Biochemist: The target is 4,4'-diaponeurosporenoate glycosyltransferase from Nocardioidaceae.

Target sequence: MSLDAAAPEVVHVVVPVHDEEQRLGRCLTAIEQAVIRLHQATGIGARITVVLDRCRDGSAAVAARHDVDTVISGAGCVGVAREAGVDRVARLARGREHDRVWVAMTDADCLVGPGWLVRQHVLASDGFALVVGRVRPDPDEIDPALARSWDDRHRDGLHVHGANLGFTLAAHRLAGGFSALDEHEDVVFVRSAIAAGCRWTNQGSRVRTSARLRGRTNGGFAGYLRDLAAAPEAG

Starting minibinder: MSLAQIFALEEIIEDIFFDNKKFTKEDFKELKKLLKSNPEFAEVKKALEKVFEGSKNEFNKEDFEELFEHVFKFMAKYSKKEQ

Predicted structure:
């Protein structure tokens, strides 16, 4: 399997969902806008896979109002849900070269920008098999000055969030996939891909996340990846 | 031109789009300066100047729609040149 991306032939968006009926609709609408911009700019189409992970609310009904592929996951574990989404992508992309199948991943409580997929496409076409993007608190949910202050403090460095990853199917396989962990599965995945020698960048775009500040952990992997990344070529 | 310059342009425009930053004449002058040195930005420059053709002092997302389209097409074109 290739350590570098080739220019994507297809793009697949994976969105794990657990009881987000109030946020999923706007999440999918934002993704649909990014898909439109990707197609306008490149001619590449994208498909959206929603993974309903032990949802007990109206999330399934929200997803059904959009033109999305739906997968059910029973585990109640975000790592399993992410893996189920990528497994569906692999089935949909059967017969394609894995370094030309691009997976873009966000969470159901996030709003992607209109350039989210175009930027990942640019980076993938430049050979990056793994793109780590940034998150920021939604300025509509907190004081916009605080959201900008967050952006300024987090402009530099590497901050791993499963809510904003892009990667080839080849990189996913080389990393060993997403672990069945309740937390840190995104950090472990990125660490494993880098250790396998996948070409990577931290120059992904920003997504807006809910101000519920979950998913960030004490210390750990962002600092480690920053230390590991002290030498690499960011292209 | 580098990926860093393209991304700096995109991020300025996304700040307007995502956080409702008011786009000032000073911001416009800085963007024109960034775009001036590179003829490959010609279509982006035209789109930017079109946004500011009138006497408007406040701008919304719709005012930048055409600019976004040219920026994203330029980004995609740049990536193909690097292959």
């Amino acid at each position: 399997m290739s350590l570098d991306a080739a220019a994507p032939e297809v793009v697949h968006v994976v969105v794990p969902v657990h009881d987000e009926e109030q946020r999923l609709g706007r999440c999918l609408t934002a993704i649909e806008q990014a898909v439109i911009r990707l197609h306008q700019a490149t001619g590449i189409g994208a498909r959206i896979t929603v993974v309903l992970d032990r949802c007990r609310d109206g999330s399934a009904a929200v997803a059904a109002r959009h033109d999305v592929d739906t997968v059910i996951s029973g585990a109640g574990c975000v790592g399993v849900a992410r893996e189920a989404g990528v497994d569906r992508v692999a089935r949909l992309a059967r017969g394609r070269e894995h370094d030309r199948v691009w997976v873009a991943m966000t969470d159901a409580d996030c709003l992607v920008g209109p350039g989210w997929l175009v930027r990942q496409h640019v980076l993938a076409s430049d050979g990056f098999a793994l793109v780590v993007g940034r998150v920021r608190p939604d300025p509509d949910e907190i004081d916009p000055a605080l959201a900008r202050s967050w952006d300024d403090r987090h402009r530099d460095g590497l901050h791993v969030h499963g809510a904003n990853l892009g990667f080839t199917l080849a990189a996913h396989r080389l990393a060993g996939g997403f672990s069945a962990l309740d937390e840190h599965e995104d950090v472990v995945f990125v660490r494993s891909a880098i250790a396998a020698g996948c070409r990577w960048t931290n120059q992904g775009s920003r997504v807006r996340t809910s101000a519920r500040l979950r998913g960030r952990t004490n210390g750990g992997f962002a600092g480690y990846l920053r230390d590991l990344a002290a030498a690499p070529e960011a292209g | 031109m580098s990926l860093a310059q393209i991304f700096a342009l995109e991020e300025i425009i996304e700040d307007i789009f995502f956080d409702n930053k008011k786009f000032t004449k000073e911001d416009f002058k800085e963007l024109k300066k960034l775009l001036k040195s590179n003829p490959e930005f010609a279509e982006v420059k035209k789109a930017l100047e079109k946004v500011f053709e009138g006497s408007k002092n406040e701008f919304n997302k719709e005012d930048f729609e055409e600019l976004f389209e040219h920026v994203f097409k330029f980004m995609a074109k740049y990536s193909k040149k690097e292959q």

Structural biologist: None of these binders has been made or tested; all structures and binding effects are predictions.

Biochemist: What is the predicted verdict on F7R with N20G?

Structural biologist: Strongly detrimental. F7, in the binder's first helix, rests against target R119, L123 and Q203, while loop residue N20 only grazes target D140. The variant cannot be placed reliably. Arginine beside target R119 may be repelled, but neither substitution is isolated. We keep the starting sequence as parent.

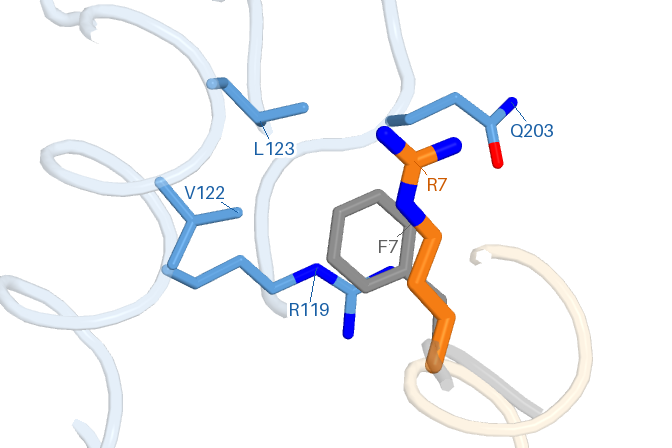
F7R near target R119, V122, L123 and Q203, with the old side chain gray, the new one orange and target residues blue. Each close-up shows one of several predicted models, with close polar atoms joined by dashes; the text counts only contacts that most of the models share.

Biochemist: Is the E10Q, Q83L variant a tighter or looser predicted binder?

Structural biologist: Tighter. In helix 1, Q10 replaces a salt bridge to target R119 with a hydrogen bond and close packing. Terminal residue 83 loses its hydrogen bond to the target S125 backbone, while binder E14 gains one to that of G115. The credit cannot be divided, and both substitutions enter the parent sequence.

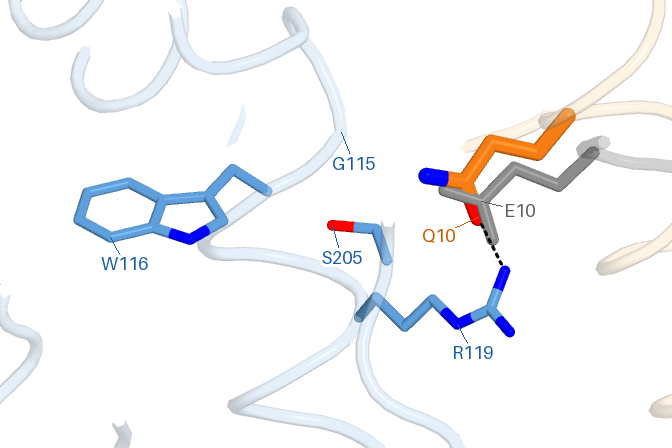
E10Q with target G115, W116, R119 and S205.

Biochemist: Is E11D predicted to strengthen or weaken binding?

Structural biologist: Neither; it stays about the same. The shorter acid in helix 1 keeps salt bridges to target R119 and R134 but loses R206. Small gains elsewhere may compensate. The parent retains E11.

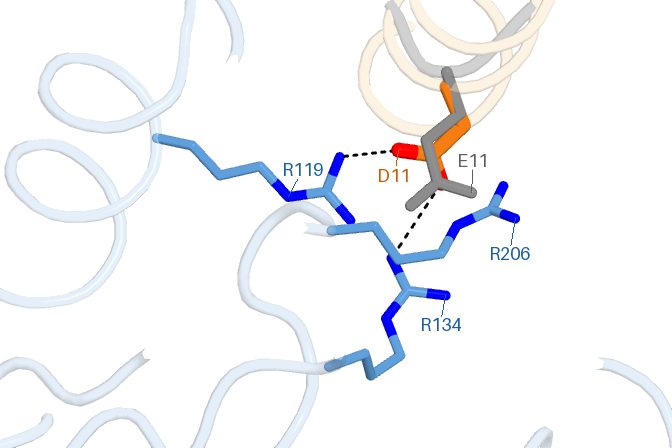
E11D with target R119, R134 and R206.

Biochemist: Is computed binding lower or higher after F72E?

Structural biologist: Much lower. F72, in helix 4, lies against target R37, P114, G115 and V118. Glutamate forms a salt bridge with R37 but loses the rest, suggesting that an ion pair cannot replace a ring covering this largely nonpolar patch. F72 stays.

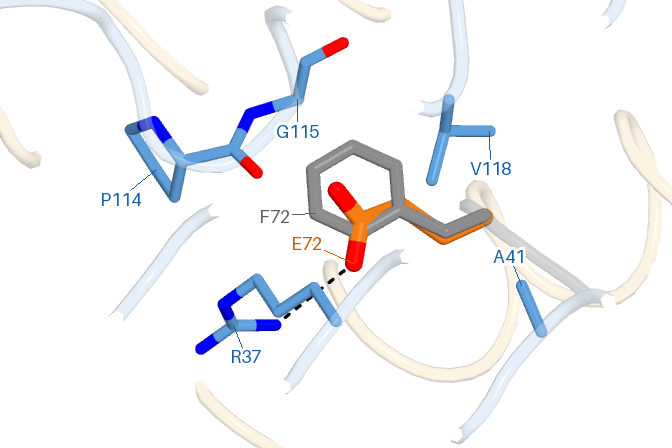
F72E with target R37, A41, P114, G115 and V118.

Biochemist: What do the predictions say about Q10E with E11Q?

Structural biologist: Detrimental. Position 10 regains its salt bridge to target R119, but position 11 trades its bridges to target R119, R134 and R206 for a hydrogen bond to R134. Binder E14 also loses target P114 and G115. The charge may be better placed at 11, though either substitution could be responsible. Both are dropped.

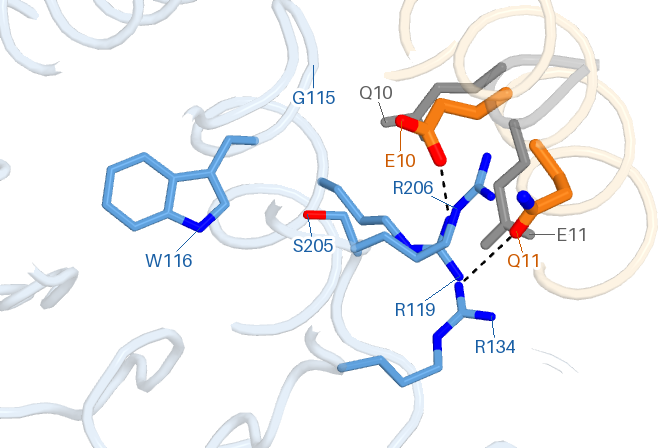
Q10E and E11Q with target G115, R119, R134 and R206.

Biochemist: Does E65T make a tighter or looser binder in the model?

Structural biologist: Neither; predicted affinity roughly matches the parent's. E65, in helix 4, touches target R37 and makes a backbone hydrogen bond with it. Threonine has no lasting contact, so that interaction seems dispensable. The parent is unchanged.

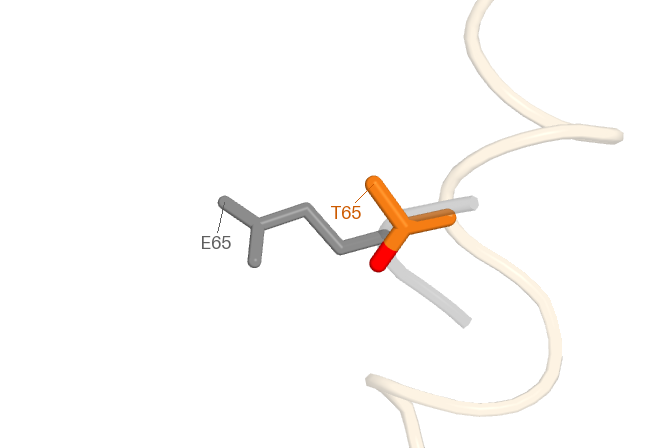
E65T, with the old binder laid onto the new pose and no target residue close enough to draw.

Biochemist: Should we expect L31A to strengthen or weaken binding?

Structural biologist: It is predicted to strengthen it. Neither leucine nor alanine at this helix 2 position has a stable target contact. Elsewhere, binder F7 gains a backbone hydrogen bond with target R119, and binder F18 meets target V112. The smaller side chain might let the helices settle differently, but the contacts give no direct explanation. A31 joins the parent sequence.

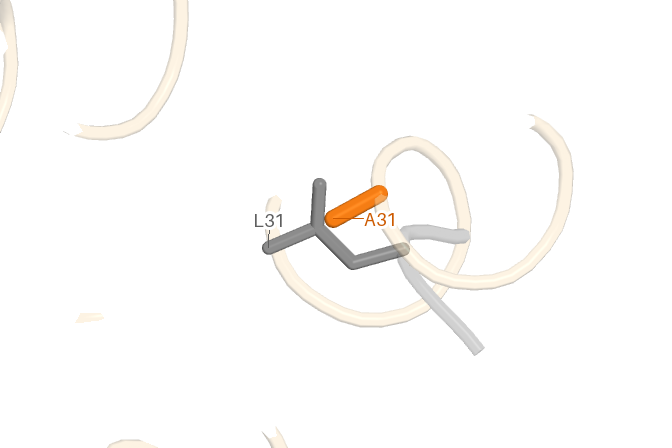
L31A, with no target residue close enough to draw.

Biochemist: Is predicted binding lower or higher with M75K and S79V?

Structural biologist: Far lower. In helix 4, M75 sits against target V118 and V122, and S79 against V122. The variant has no dependable binding pose. Lysine's charge probably suits those valines poorly, although S79V may contribute. Neither is kept.

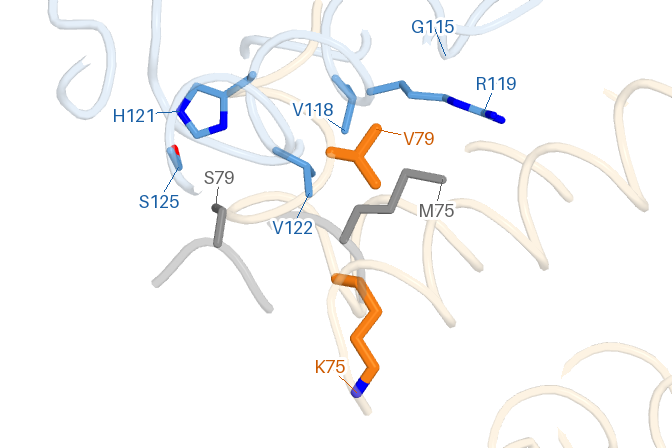
M75K and S79V, laid onto the earlier design's pose, with target V118, R119, V122 and S125.

Biochemist: And the computed verdict on M75L?

Structural biologist: Strongly detrimental. Leucine still touches target V118 and V122, but binder Q10 loses its hydrogen bond to target R119, and binder D15 its salt bridge to target R208. Perhaps branching shifts the fit where flexible methionine adapts; the local contacts alone don't explain the drop. M75 stays.

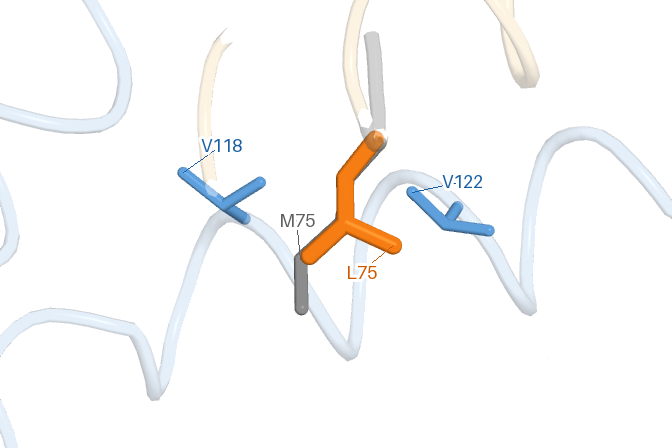
M75L with target V118 and V122.

Biochemist: Is E69M expected to bind more tightly or more loosely?

Structural biologist: More loosely. E69, in helix 4, just brushes target R37, and methionine makes no persistent contact. The acid may offer longer-range attraction to that arginine. We keep E69.

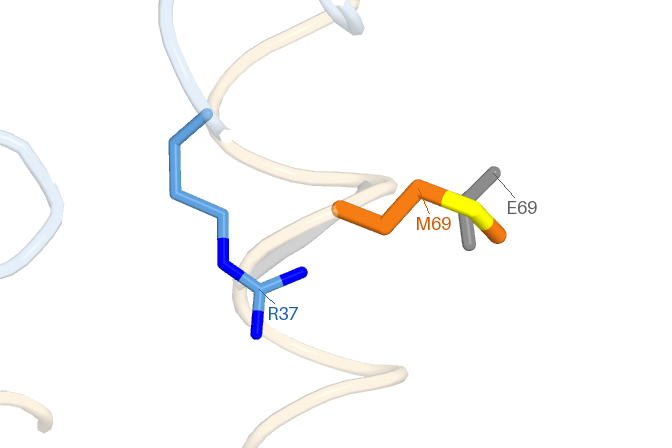
E69M with target R37.

Biochemist: Does K80H strengthen or weaken predicted binding?

Structural biologist: It weakens it. Neither residue at this helix 4 position holds on to the target. Lysine might be attracted to target D126, but the contacts leave the result unexplained. K80 remains.

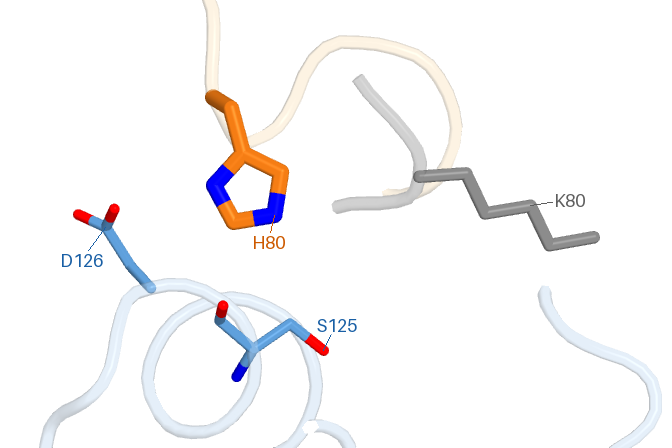
K80H, with the old binder laid onto the new pose, near target S125 and D126.

Biochemist: Is modelled binding lower or higher after F7M with F17L?

Structural biologist: Lower. M7 keeps target R119 but loses L123, and L17, also in helix 1, only skims target P114, against which the ring had rested. Both probably cover less surface, though their effects cannot be separated. The phenylalanines stay.

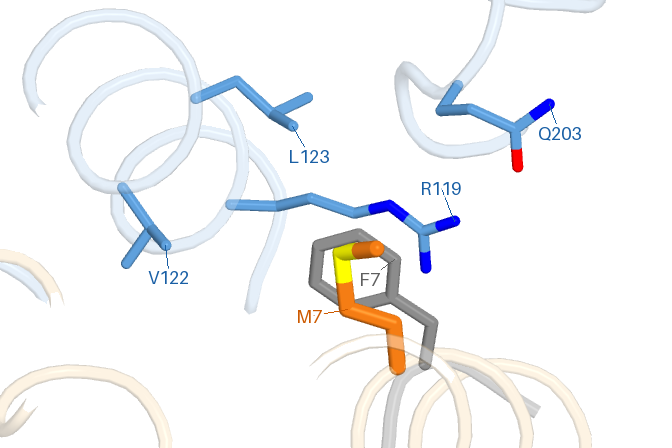
F7M with target R119, V122, L123 and Q203.

Biochemist: How does D15Q fare in the predictions?

Structural biologist: It is strongly detrimental. From helix 1, D15 forms salt bridges with R136, R206 and R208 on the target's strands. Neutral glutamine engages none of them. Binder D19 picks up target R136, apparently without replacing an acid at the center of the cluster. D15 stays.

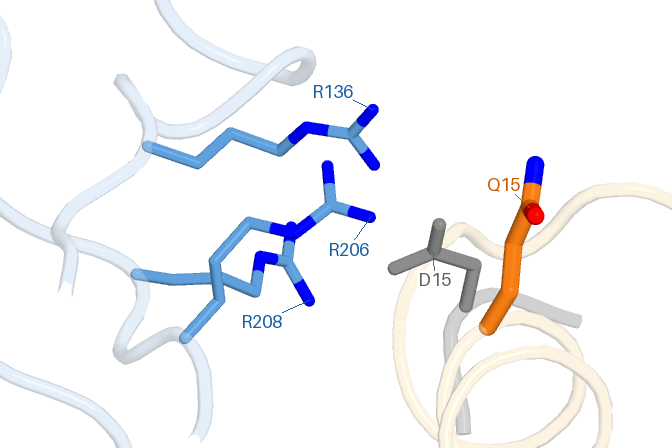
D15Q with target R136, R206 and R208.

Biochemist: Is the E69K variant predicted to be tighter or looser than the parent?

Structural biologist: Looser. The faint contact with target R37 disappears. Because uncharged methionine also does worse, loss of the acid is a more economical explanation than repulsion. The parent is unchanged.

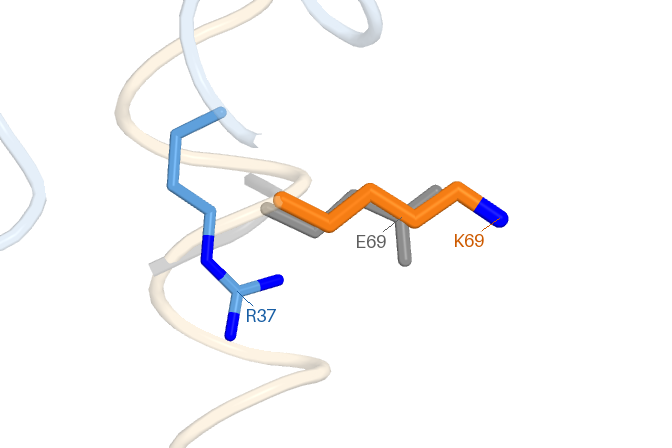
E69K with target R37.

Biochemist: Is M75E predicted to strengthen or weaken binding?

Structural biologist: To weaken it greatly. No trustworthy pose emerges. A carboxylate against target V118 and V122 is probably costly to strip of water. Since leucine also does badly, shape seems to matter alongside hydrophobicity. M75 remains.

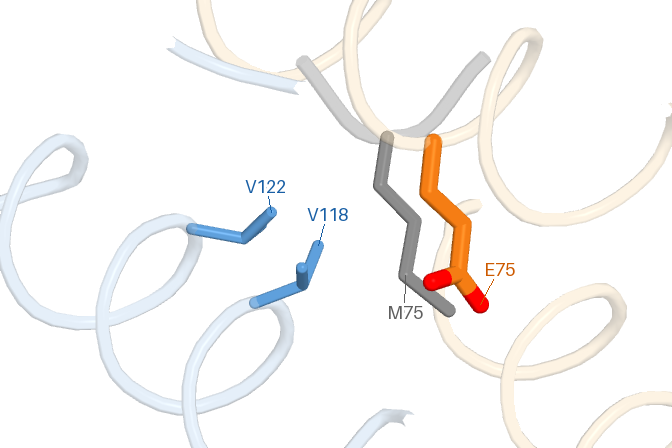
M75E with target V118 and V122.

Biochemist: With A31 now in the parent, is computed binding lower or higher after E11D?

Structural biologist: Higher. Aspartate again keeps target R119 and R134 and gives up R206. This time binder Q10 gains a hydrogen bond to the target G115 backbone, and binder D19 is no longer close to the like-charged target D140. The earlier neutral result suggests that the benefit depends on the background. D11 is carried forward.

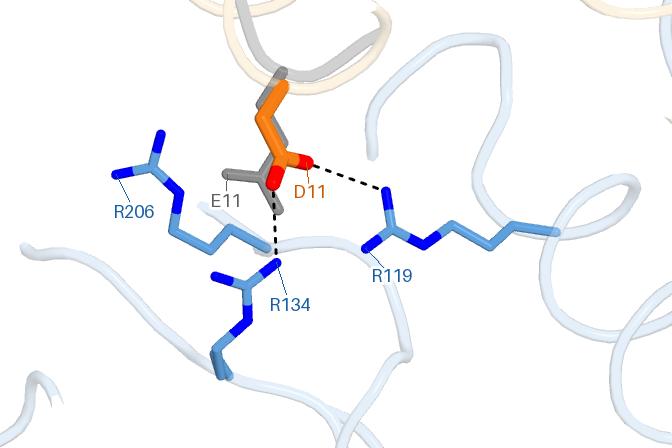
E11D in the A31 background, with target R119, R134 and R206.

Biochemist: What is the predicted verdict on F68M with E82R?

Structural biologist: Detrimental. In helix 4, M68 keeps the ring's contact with target P114 and adds R37, while loop position 82 has no stable contact before or after. A ring may suit proline better, but the contacts don't explain the decline or single out either substitution. Neither is kept.

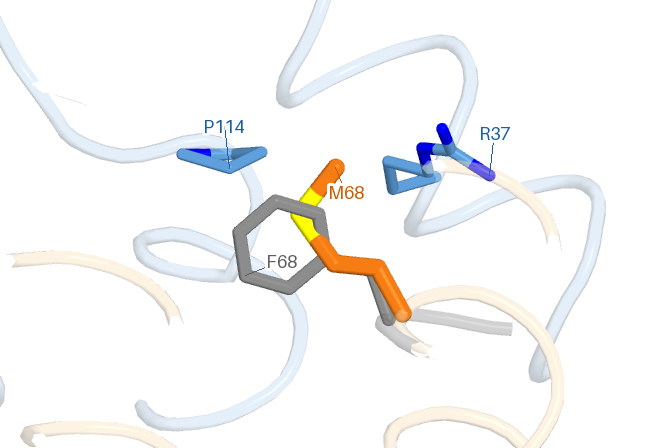
F68M with target R37 and P114.

Biochemist: Which design is best overall?

Structural biologist: The one carrying E10Q, E11D, L31A and Q83L. It is predicted to bind far better than the start, with a confidently modelled interface.

Final sequence: MSLAQIFALQDIIEDIFFDNKKFTKEDFKEAKKLLKSNPEFAEVKKALEKVFEGSKNEFNKEDFEELFEHVFKFMAKYSKKEL

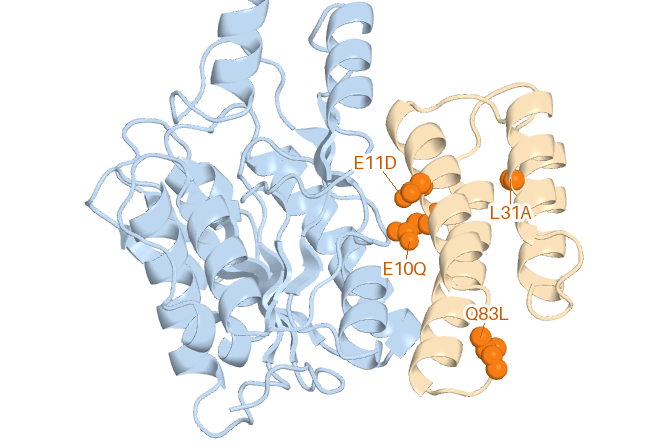
The whole final complex, with the target pale blue, the binder pale orange and side chains that differ from the start as orange spheres.

Biochemist: What does this target want from a binder?

Structural biologist: The predictions favor acids in helix 1 facing the target's arginines, especially D15, along with D11 for target R119 and R134. Neutral Q10 appears to suit target R119 and the G115 backbone, though it never changes alone.

They also favor close nonpolar coverage from helix 4: aromatic F72 over target P114, G115 and V118, and unbranched M75 against target V118 and V122. The binder's F7, F17 and F68 look worth preserving, on evidence from paired substitutions only. Binder F18 covers target L111 to G113 but is never varied.

Beyond the main contacts, the predictions prefer the binder's A31, E69 and K80, while position 65 tolerates threonine. They argue against neutralizing D15, putting charge at 72 or 75, or treating leucine as interchangeable with M75.